# Nanobody mutations against a cysteine-rich CPCC domain-containing protein

The target is a bacterial cysteine-rich CPCC domain-containing protein.

Target sequence: MKKIALNEYCPCCGYNSFDPEKRLELEICQICYWEDDPLQFNDPKLEYSCNLVSLEQAQKNFDEIGVSFHDMKMYCRKITKEDKRNPAW

Starting nanobody sequence: DVQLVESGGGLVQPGGSLRLSCAASGFTDSINVMGWFRQAPGKEREFIGGIKVSTGTTYYAVSVKGRFTISRDNSKNTLYLQMNSLRPEDTAVYYCAALVVENREVAELEMYWGQGTLVTVSS

Computed backbone of the complex, before any changes:
Amino acid sequence: MKKIALNEYCPCCGYNSFDPEKRLELEICQICYWEDDPLQFNDPKLEYSCNLVSLEQAQKNFDEIGVSFHDMKMYCRKITKEDKRNPAW
Amino acid sequence: DVQLVESGGGLVQPGGSLRLSCAASGFTDSINVMGWFRQAPGKEREFIGGIKVSTGTTYYAVSVKGRFTISRDNSKNTLYLQMNSLRPEDTAVYYCAALVVENREVAELEMYWGQGTLVTVSS
Repeated sequence: MKKIALNEYCPCCGYNSFDPEKRLELEICQICYWEDDPLQFNDPKLEYSCNLVSLEQAQKNFDEIGVSFHDMKMYCRKITKEDKRNPAW
Repeated sequence: DVQLVESGGGLVQPGGSLRLSCAASGFTDSINVMGWFRQAPGKEREFIGGIKVSTGTTYYAVSVKGRFTISRDNSKNTLYLQMNSLRPEDTAVYYCAALVVENREVAELEMYWGQGTLVTVSS
């Protein structure tokens, strides 16, 4: 599980979808629909908090199907060339 | 350090209500979220619900949504869990927890736990 500084990068998909000052404030990533839950960030295996799947599982889901949780695909916006991914991803 | 002390556990009949309290002391200024977890015999500890300190927003696990309510008294640094319509499967040790952001630059977080209070739901 990758531990990432509280920066603009979503812990699920690695794209710059968050305001660093609003991290851990339950903001929702527009690319993968991960909700920035402090408890699940602190414990990447925790299920059934703000997100029904753990952060670990959400990362796998994004790699496989482009979304943190399968039911949320229709709410995600598409990645464009203006989106930056964490260089350390 | 943050110290958390739960109280209010006990024996209650199915359908009954119980209110748990969690008194926080020590340094509480950097608490990001407070919450309740529970652990039933032979099961893993499960999240019940929490409150974002910055906004007062509460959120709940599906298993308790609509039956349990979290509130916080800022003047007393006390977190509450109101449990209604209790069922035998709610029997567990209930833990208060607080997540502190120690250092944002390296994502250093610390979870503090109370010692737990037993809730038994049985006729």

The structures and the effect of every mutation are computed predictions, not measurements.

## Step 1: Ala107Gly

Does Ala107Gly in CDR3 push the binder's affinity up or down?

Prediction: Up. Alanine rests against target Leu6 and Phe41, whereas glycine makes a backbone hydrogen bond with target Ile4. A more flexible loop may reach that backbone more easily. This variant becomes the parent sequence, the best so far and the basis for further mutation.

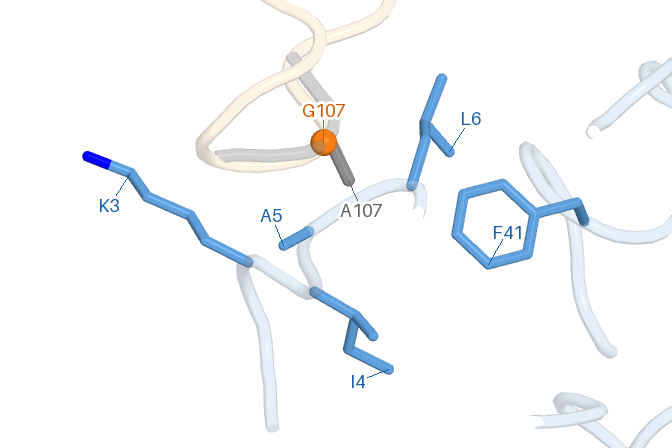
Ala107Gly near target Ile4, Leu6 and Phe41, with the old side chain gray, the new one orange and target residues blue. Only one of the repeated predictions is pictured each time, with dashes for its possible hydrogen bonds; the description keeps to bonds found in a majority of the models.

## Step 2: Tyr59Asn

Suppose the budget covers only variants that improve binding. Does Tyr59Asn in CDR2 qualify?

Prediction: It doesn't; modelled binding goes down. Tyrosine lies against target Leu26 and Cys50. With asparagine, the nanobody sits differently, and this residue meets target Phe69 and Leu52, hydrogen bonding to the latter's backbone. The ring may help hold the original orientation.

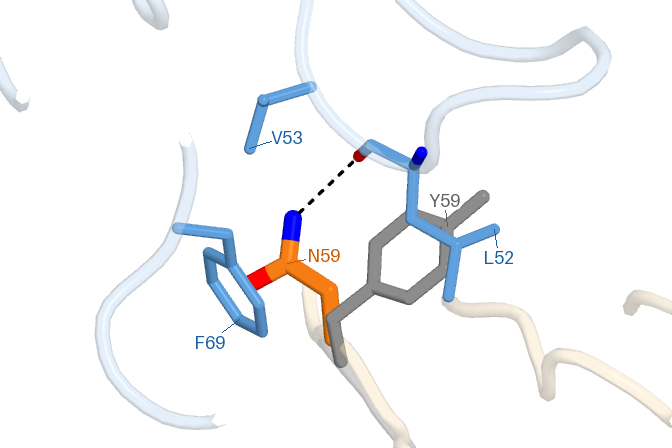
Tyr59Asn near target Leu52 and Phe69, with the old binder laid onto the new pose.

## Step 3: Lys52Tyr and Glu105Leu

Would one expect Lys52Tyr in CDR2, with Glu105Leu in CDR3, to weaken binding?

Prediction: Yes, weaker binding is expected. Tyr52 keeps lysine's hydrogen bond to the target Leu24 backbone and reaches Pro38, but gives up the salt bridge to Glu25. Binder Ser54 also loses its hydrogen bond to that glutamate. Position 105 has little contact before or after, though neither mutation can be blamed separately.

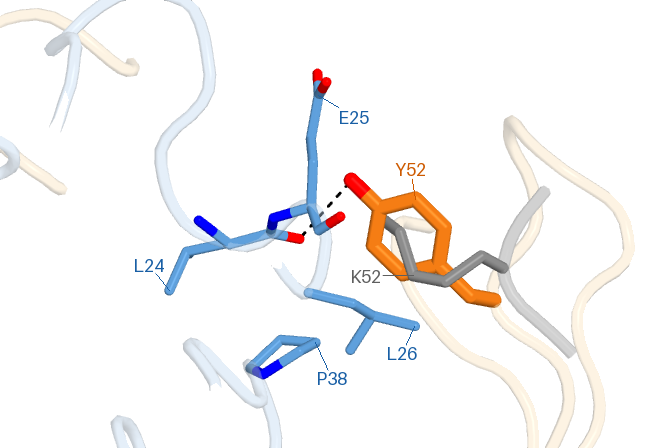
Lys52Tyr beside target Leu24, Glu25, Leu26 and Pro38.

## Step 4: Lys52Asn

Does the Lys52Asn variant retain, exceed or fall short of the parent sequence's binding?

Prediction: It falls short. Asparagine preserves the bond to the target Leu24 backbone but loses the salt bridge and the packing against target Glu25 and Leu26. Binder Gly107 also loses its backbone bond. A short polar side chain may cover this patch poorly.

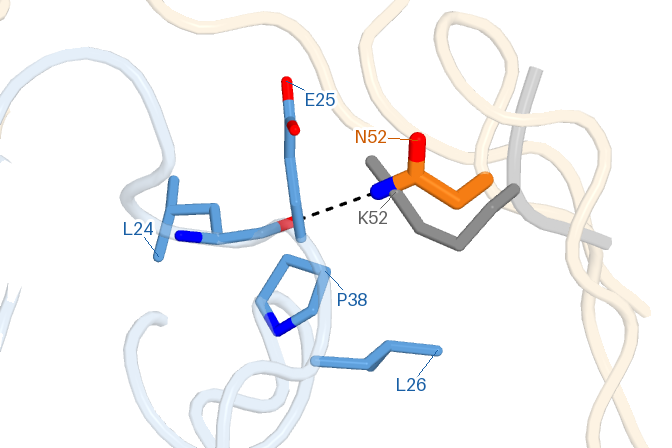
Lys52Asn beside target Leu24, Glu25 and Leu26.

## Step 5: Val53Ile and Val106Thr

How is binding affected by Val53Ile in CDR2 plus Val106Thr in CDR3?

Prediction: It isn't, really. Neither side chain at 53 engages the target consistently. Thr106 only brushes target Lys3, Ile4 and Ala5, where valine has a backbone hydrogen bond with Ile4. Losing that bond carries no evident net cost, and the parent sequence stays.

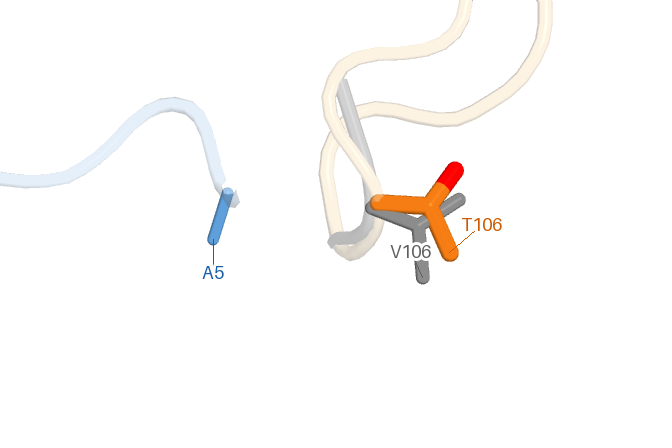
Val106Thr next to target Ala5.

## Step 6: Met111Gln

Which way does Met111Gln in CDR3 move affinity?

Prediction: Down, by a long way. Methionine makes a nonpolar contact with target Leu39. Glutamine is similar in length but polar, so it probably suits that leucine poorly. The variant cannot be placed reliably on the target, leaving its contacts unknown.

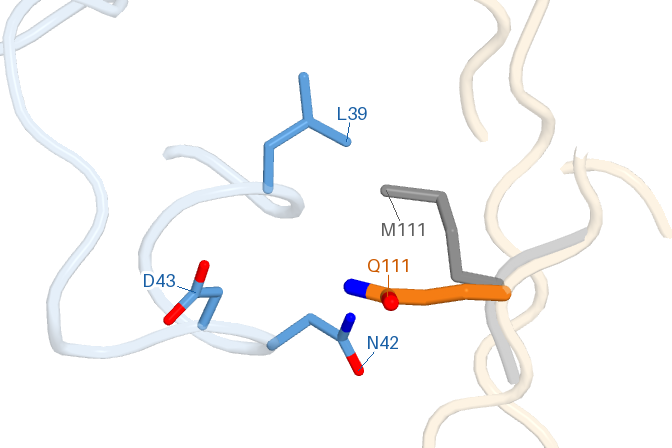
Met111Gln near target Leu39, Asn42 and Asp43, with the variant laid onto the earlier pose.

## Step 7: Arg104Trp and Gly107Leu

If only stronger binders merit funding, does the CDR3 pair Arg104Trp and Gly107Leu qualify?

Prediction: No; computed binding drops sharply. Trp104 touches target Leu6 and Leu24 but lacks arginine's hydrogen bonds to the backbones of Leu6 and Pro20. Leu107 trades the backbone bond with target Ile4 for contact with Leu6 and Phe41. The added nonpolar contact apparently cannot offset these losses, although each mutation's share is unknown.

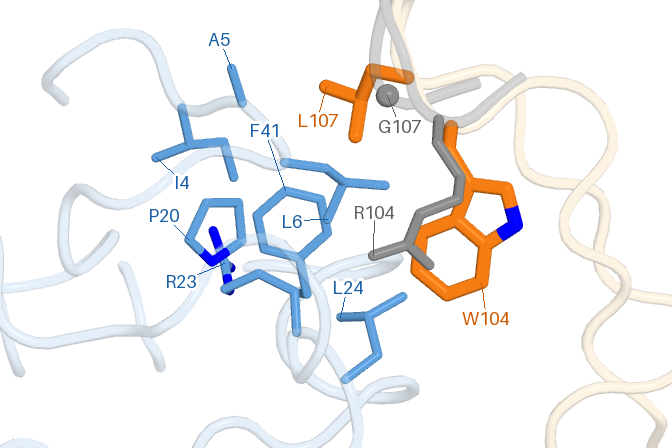
Arg104Trp and Gly107Leu among target Ile4, Leu6, Pro20, Leu24 and Phe41.

## Step 8: Lys52Ile

Should the Lys52Ile variant bind less well than the parent sequence?

Prediction: No; better binding is expected. Isoleucine gives up lysine's salt bridge and hydrogen bond, yet stays against target Glu25 and Leu26 and adds Pro38. A compact hydrophobic side chain seems to suit this partly nonpolar patch. Elsewhere, binder Tyr59 gains a hydrogen bond to target Asp37, while Gly107 loses its backbone bond. Lys52Ile is carried forward.

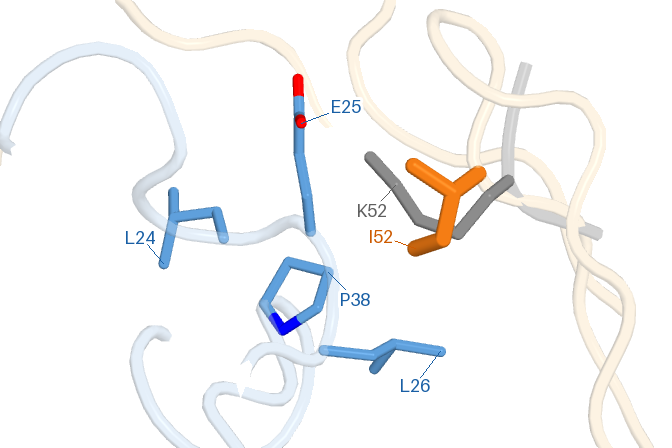
Lys52Ile beside target Glu25, Leu26 and Pro38.

## Step 9: Ser54Arg and Gly107Trp

With Ser54Arg in CDR2 and Gly107Trp in CDR3, does binding match, exceed or trail that of the parent sequence?

Prediction: It exceeds it. Arg54 replaces serine's hydrogen bond to target Glu25 with a salt bridge and packing. Where glycine only skims the surface, Trp107 lies against target Ile4 and Leu6 and restores the backbone bond with Ile4. Neighboring CDR3 residues gain contacts with target Met1, Lys3 and Leu24. Either mutation could drive the gain, and both join the parent sequence.

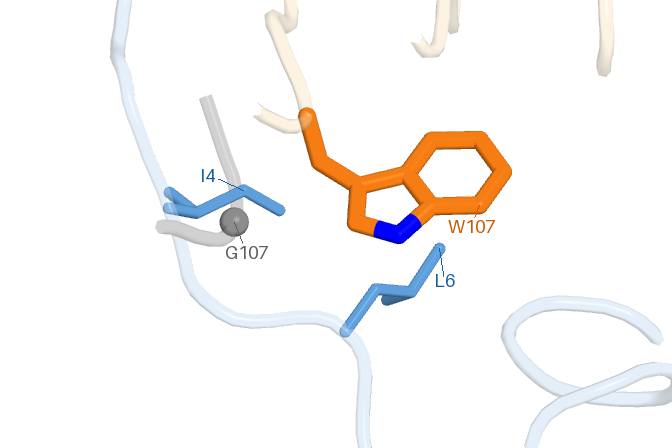
Gly107Trp near target Ile4 and Leu6, with the old binder laid onto the new pose.

## Step 10: Val33Leu

How does Val33Leu in CDR1 affect binding?

Prediction: Negatively. Both side chains meet target Pro38 and Leu39, so the local contacts do not explain the result. The longer leucine may shift the fit, since binder Phe37 loses target Leu46 and binder Glu110 loses target Met1.

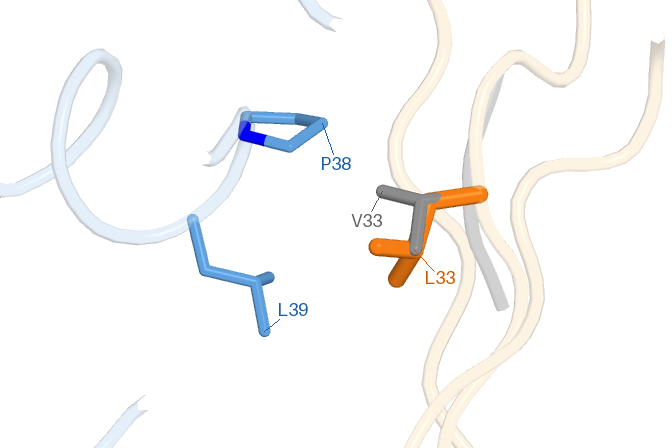
Val33Leu against target Pro38 and Leu39.

## Step 11: Arg54Tyr and Leu99Ile

Do Arg54Tyr in CDR2 and Leu99Ile in CDR3 together raise or lower affinity?

Prediction: They lower it greatly. Tyrosine cannot reproduce arginine's salt bridge with target Glu25, and isoleucine branches differently from the leucine nestled against target Pro38 and Asn42. Either could matter, but no dependable complex emerges to show the new contacts.

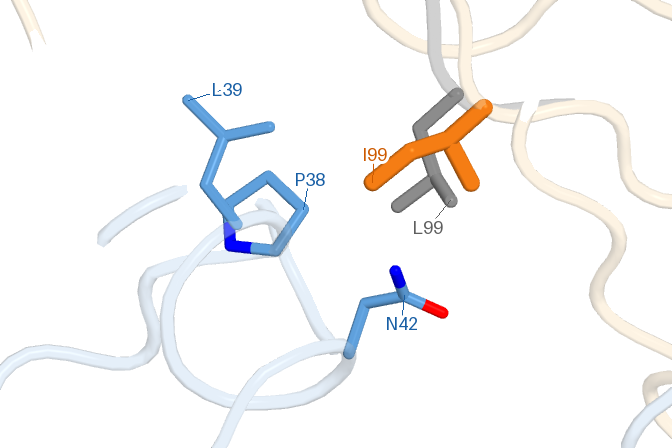
Leu99Ile near target Pro38, Leu39 and Asn42.

## Step 12: Tyr59Leu and Leu109Tyr

Would Tyr59Leu with Leu109Tyr earn a place in a budget reserved for improved binders?

Prediction: It wouldn't; modelled binding is far weaker. Leucine at 59 lacks the hydroxyl for a hydrogen bond to target Asp37. Tyrosine at 109 brings a larger, more polar group to where CDR3 meets target Ile4 and Phe41. The variant's placement is uncertain, so both explanations are tentative.

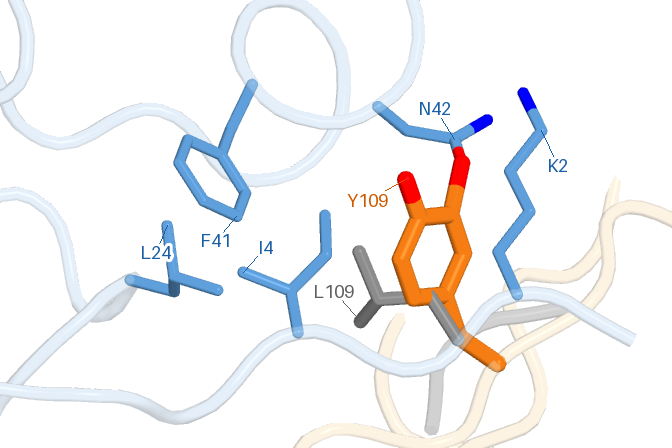
Leu109Tyr near target Lys2, Ile4 and Phe41.

## Step 13: Trp107Ala and Glu110Tyr

Would one anticipate weaker binding from Trp107Ala and Glu110Tyr in CDR3?

Prediction: No, comparable binding is anticipated. Ala107 loses the backbone bond to target Ile4 but touches Leu6 and Phe41, while Tyr110 lets go of target Met1. Binder Arg104 regains contacts with target Leu6 and Pro20, which may compensate. Neither mutation is kept.

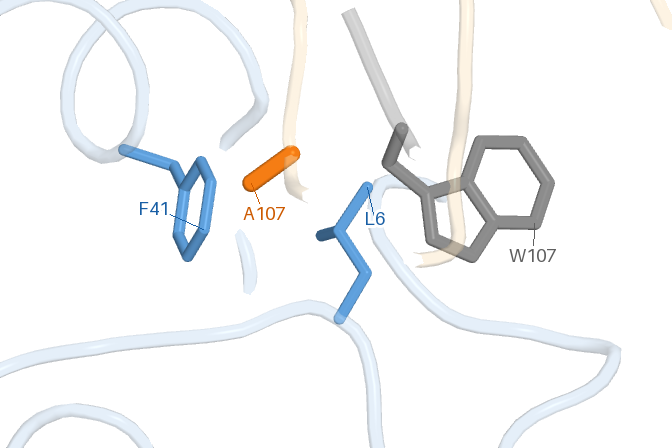
Trp107Ala near target Leu6 and Phe41, with the old binder laid onto the new pose.

## Step 14: Leu109Asp

Does the Leu109Asp variant keep, surpass or fall short of the parent sequence's binding?

Prediction: It falls far short. Leucine sits against target Ile4 and Phe41 and shares a backbone hydrogen bond with Lys2. Aspartate abandons these and bonds to target Asn42 instead. A charged group is probably ill suited to that hydrophobic site.

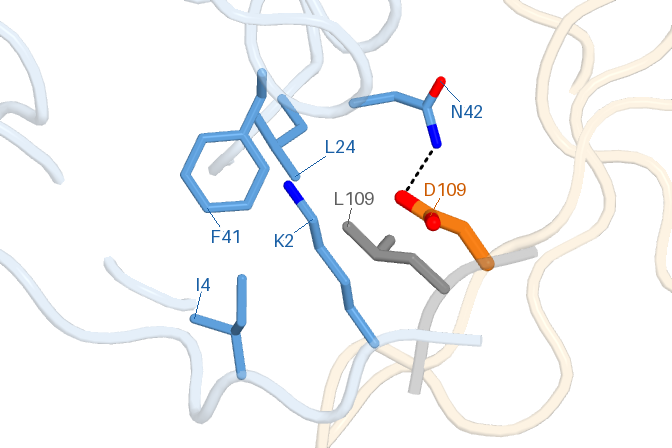
Leu109Asp among target Ile4, Phe41 and Asn42.

## Step 15: Tyr59Asn

How is binding affected by Tyr59Asn, now alongside Ile52, Arg54 and Trp107?

Prediction: Very negatively. Asparagine still touches target Cys50 and hydrogen bonds to Ser49, but loses Leu26 and Asp37. As in step 2, a small amide seems a poor substitute for the ring's reach and surface.

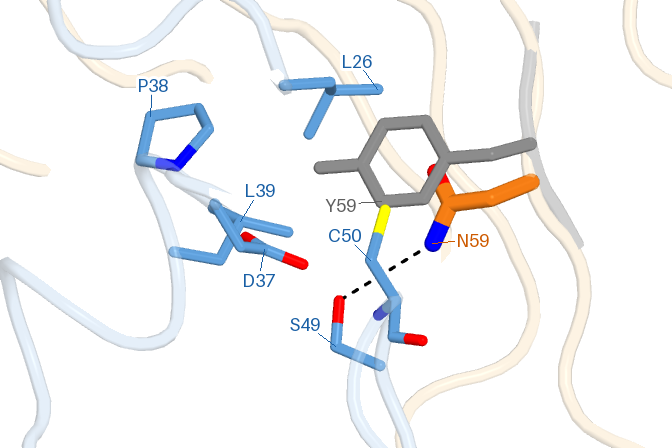
Tyr59Asn near target Leu26, Asp37, Ser49 and Cys50.

## Step 16: Asn32Gly and Glu108Asp

Do Asn32Gly in CDR1 and Glu108Asp in CDR3 send affinity up or down?

Prediction: Down. Gly32 loses asparagine's glancing contact with target Leu24 and Pro38, while Asp108 keeps target Met1 and adds Lys3. These small changes offer no clear explanation.

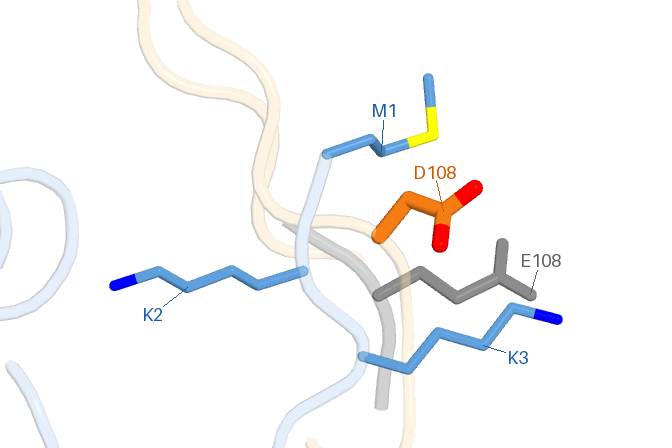
Glu108Asp beside target Met1, Lys2 and Lys3.

## Step 17: Arg54Gly

With funds only for tighter binders, does Arg54Gly qualify?

Prediction: It doesn't; expected binding declines. Glycine loses the salt bridge and packing with target Glu25, although binder Thr55 now touches that residue. This single mutation suggests that arginine contributes in its own right.

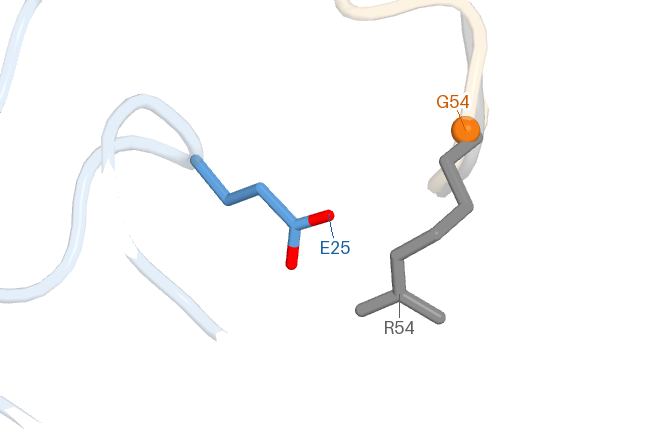
Arg54Gly next to target Glu25.

## What this target wants from a binder

The best design carries Lys52Ile, Ser54Arg and Ala107Trp relative to the start. It is predicted to bind far better, with a confidently modelled interface.

Final sequence: DVQLVESGGGLVQPGGSLRLSCAASGFTDSINVMGWFRQAPGKEREFIGGIIVRTGTTYYAVSVKGRFTISRDNSKNTLYLQMNSLRPEDTAVYYCAALVVENREVWELEMYWGQGTLVTVSS

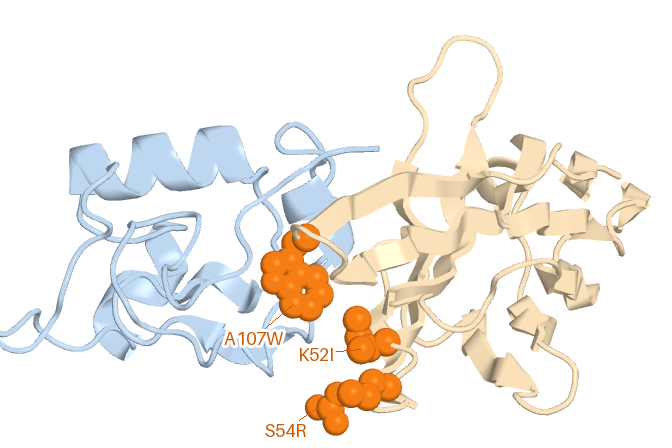
The final complex, with the target pale blue, the binder pale orange and side chains that differ from the start as orange spheres.

The predictions favor a largely hydrophobic interface. Binder Val33, Phe37, Phe47, Leu99 and Met111 surround the target helix at Pro38 and Leu39, while binder Leu109 covers target Ile4 and Phe41. In CDR2, they favor a compact nonpolar residue at 52, arginine at 54 opposite target Glu25, and tyrosine at 59 spanning target Leu26, Asp37 and Cys50. CDR3 pairs its backbone with the target's N-terminal segment, where binder position 107 accepts very different sizes depending on its context.

The predictions argue against polar or charged replacements at 109 and 111, asparagine at 52 or 59, leucine at 33 and glycine at 54.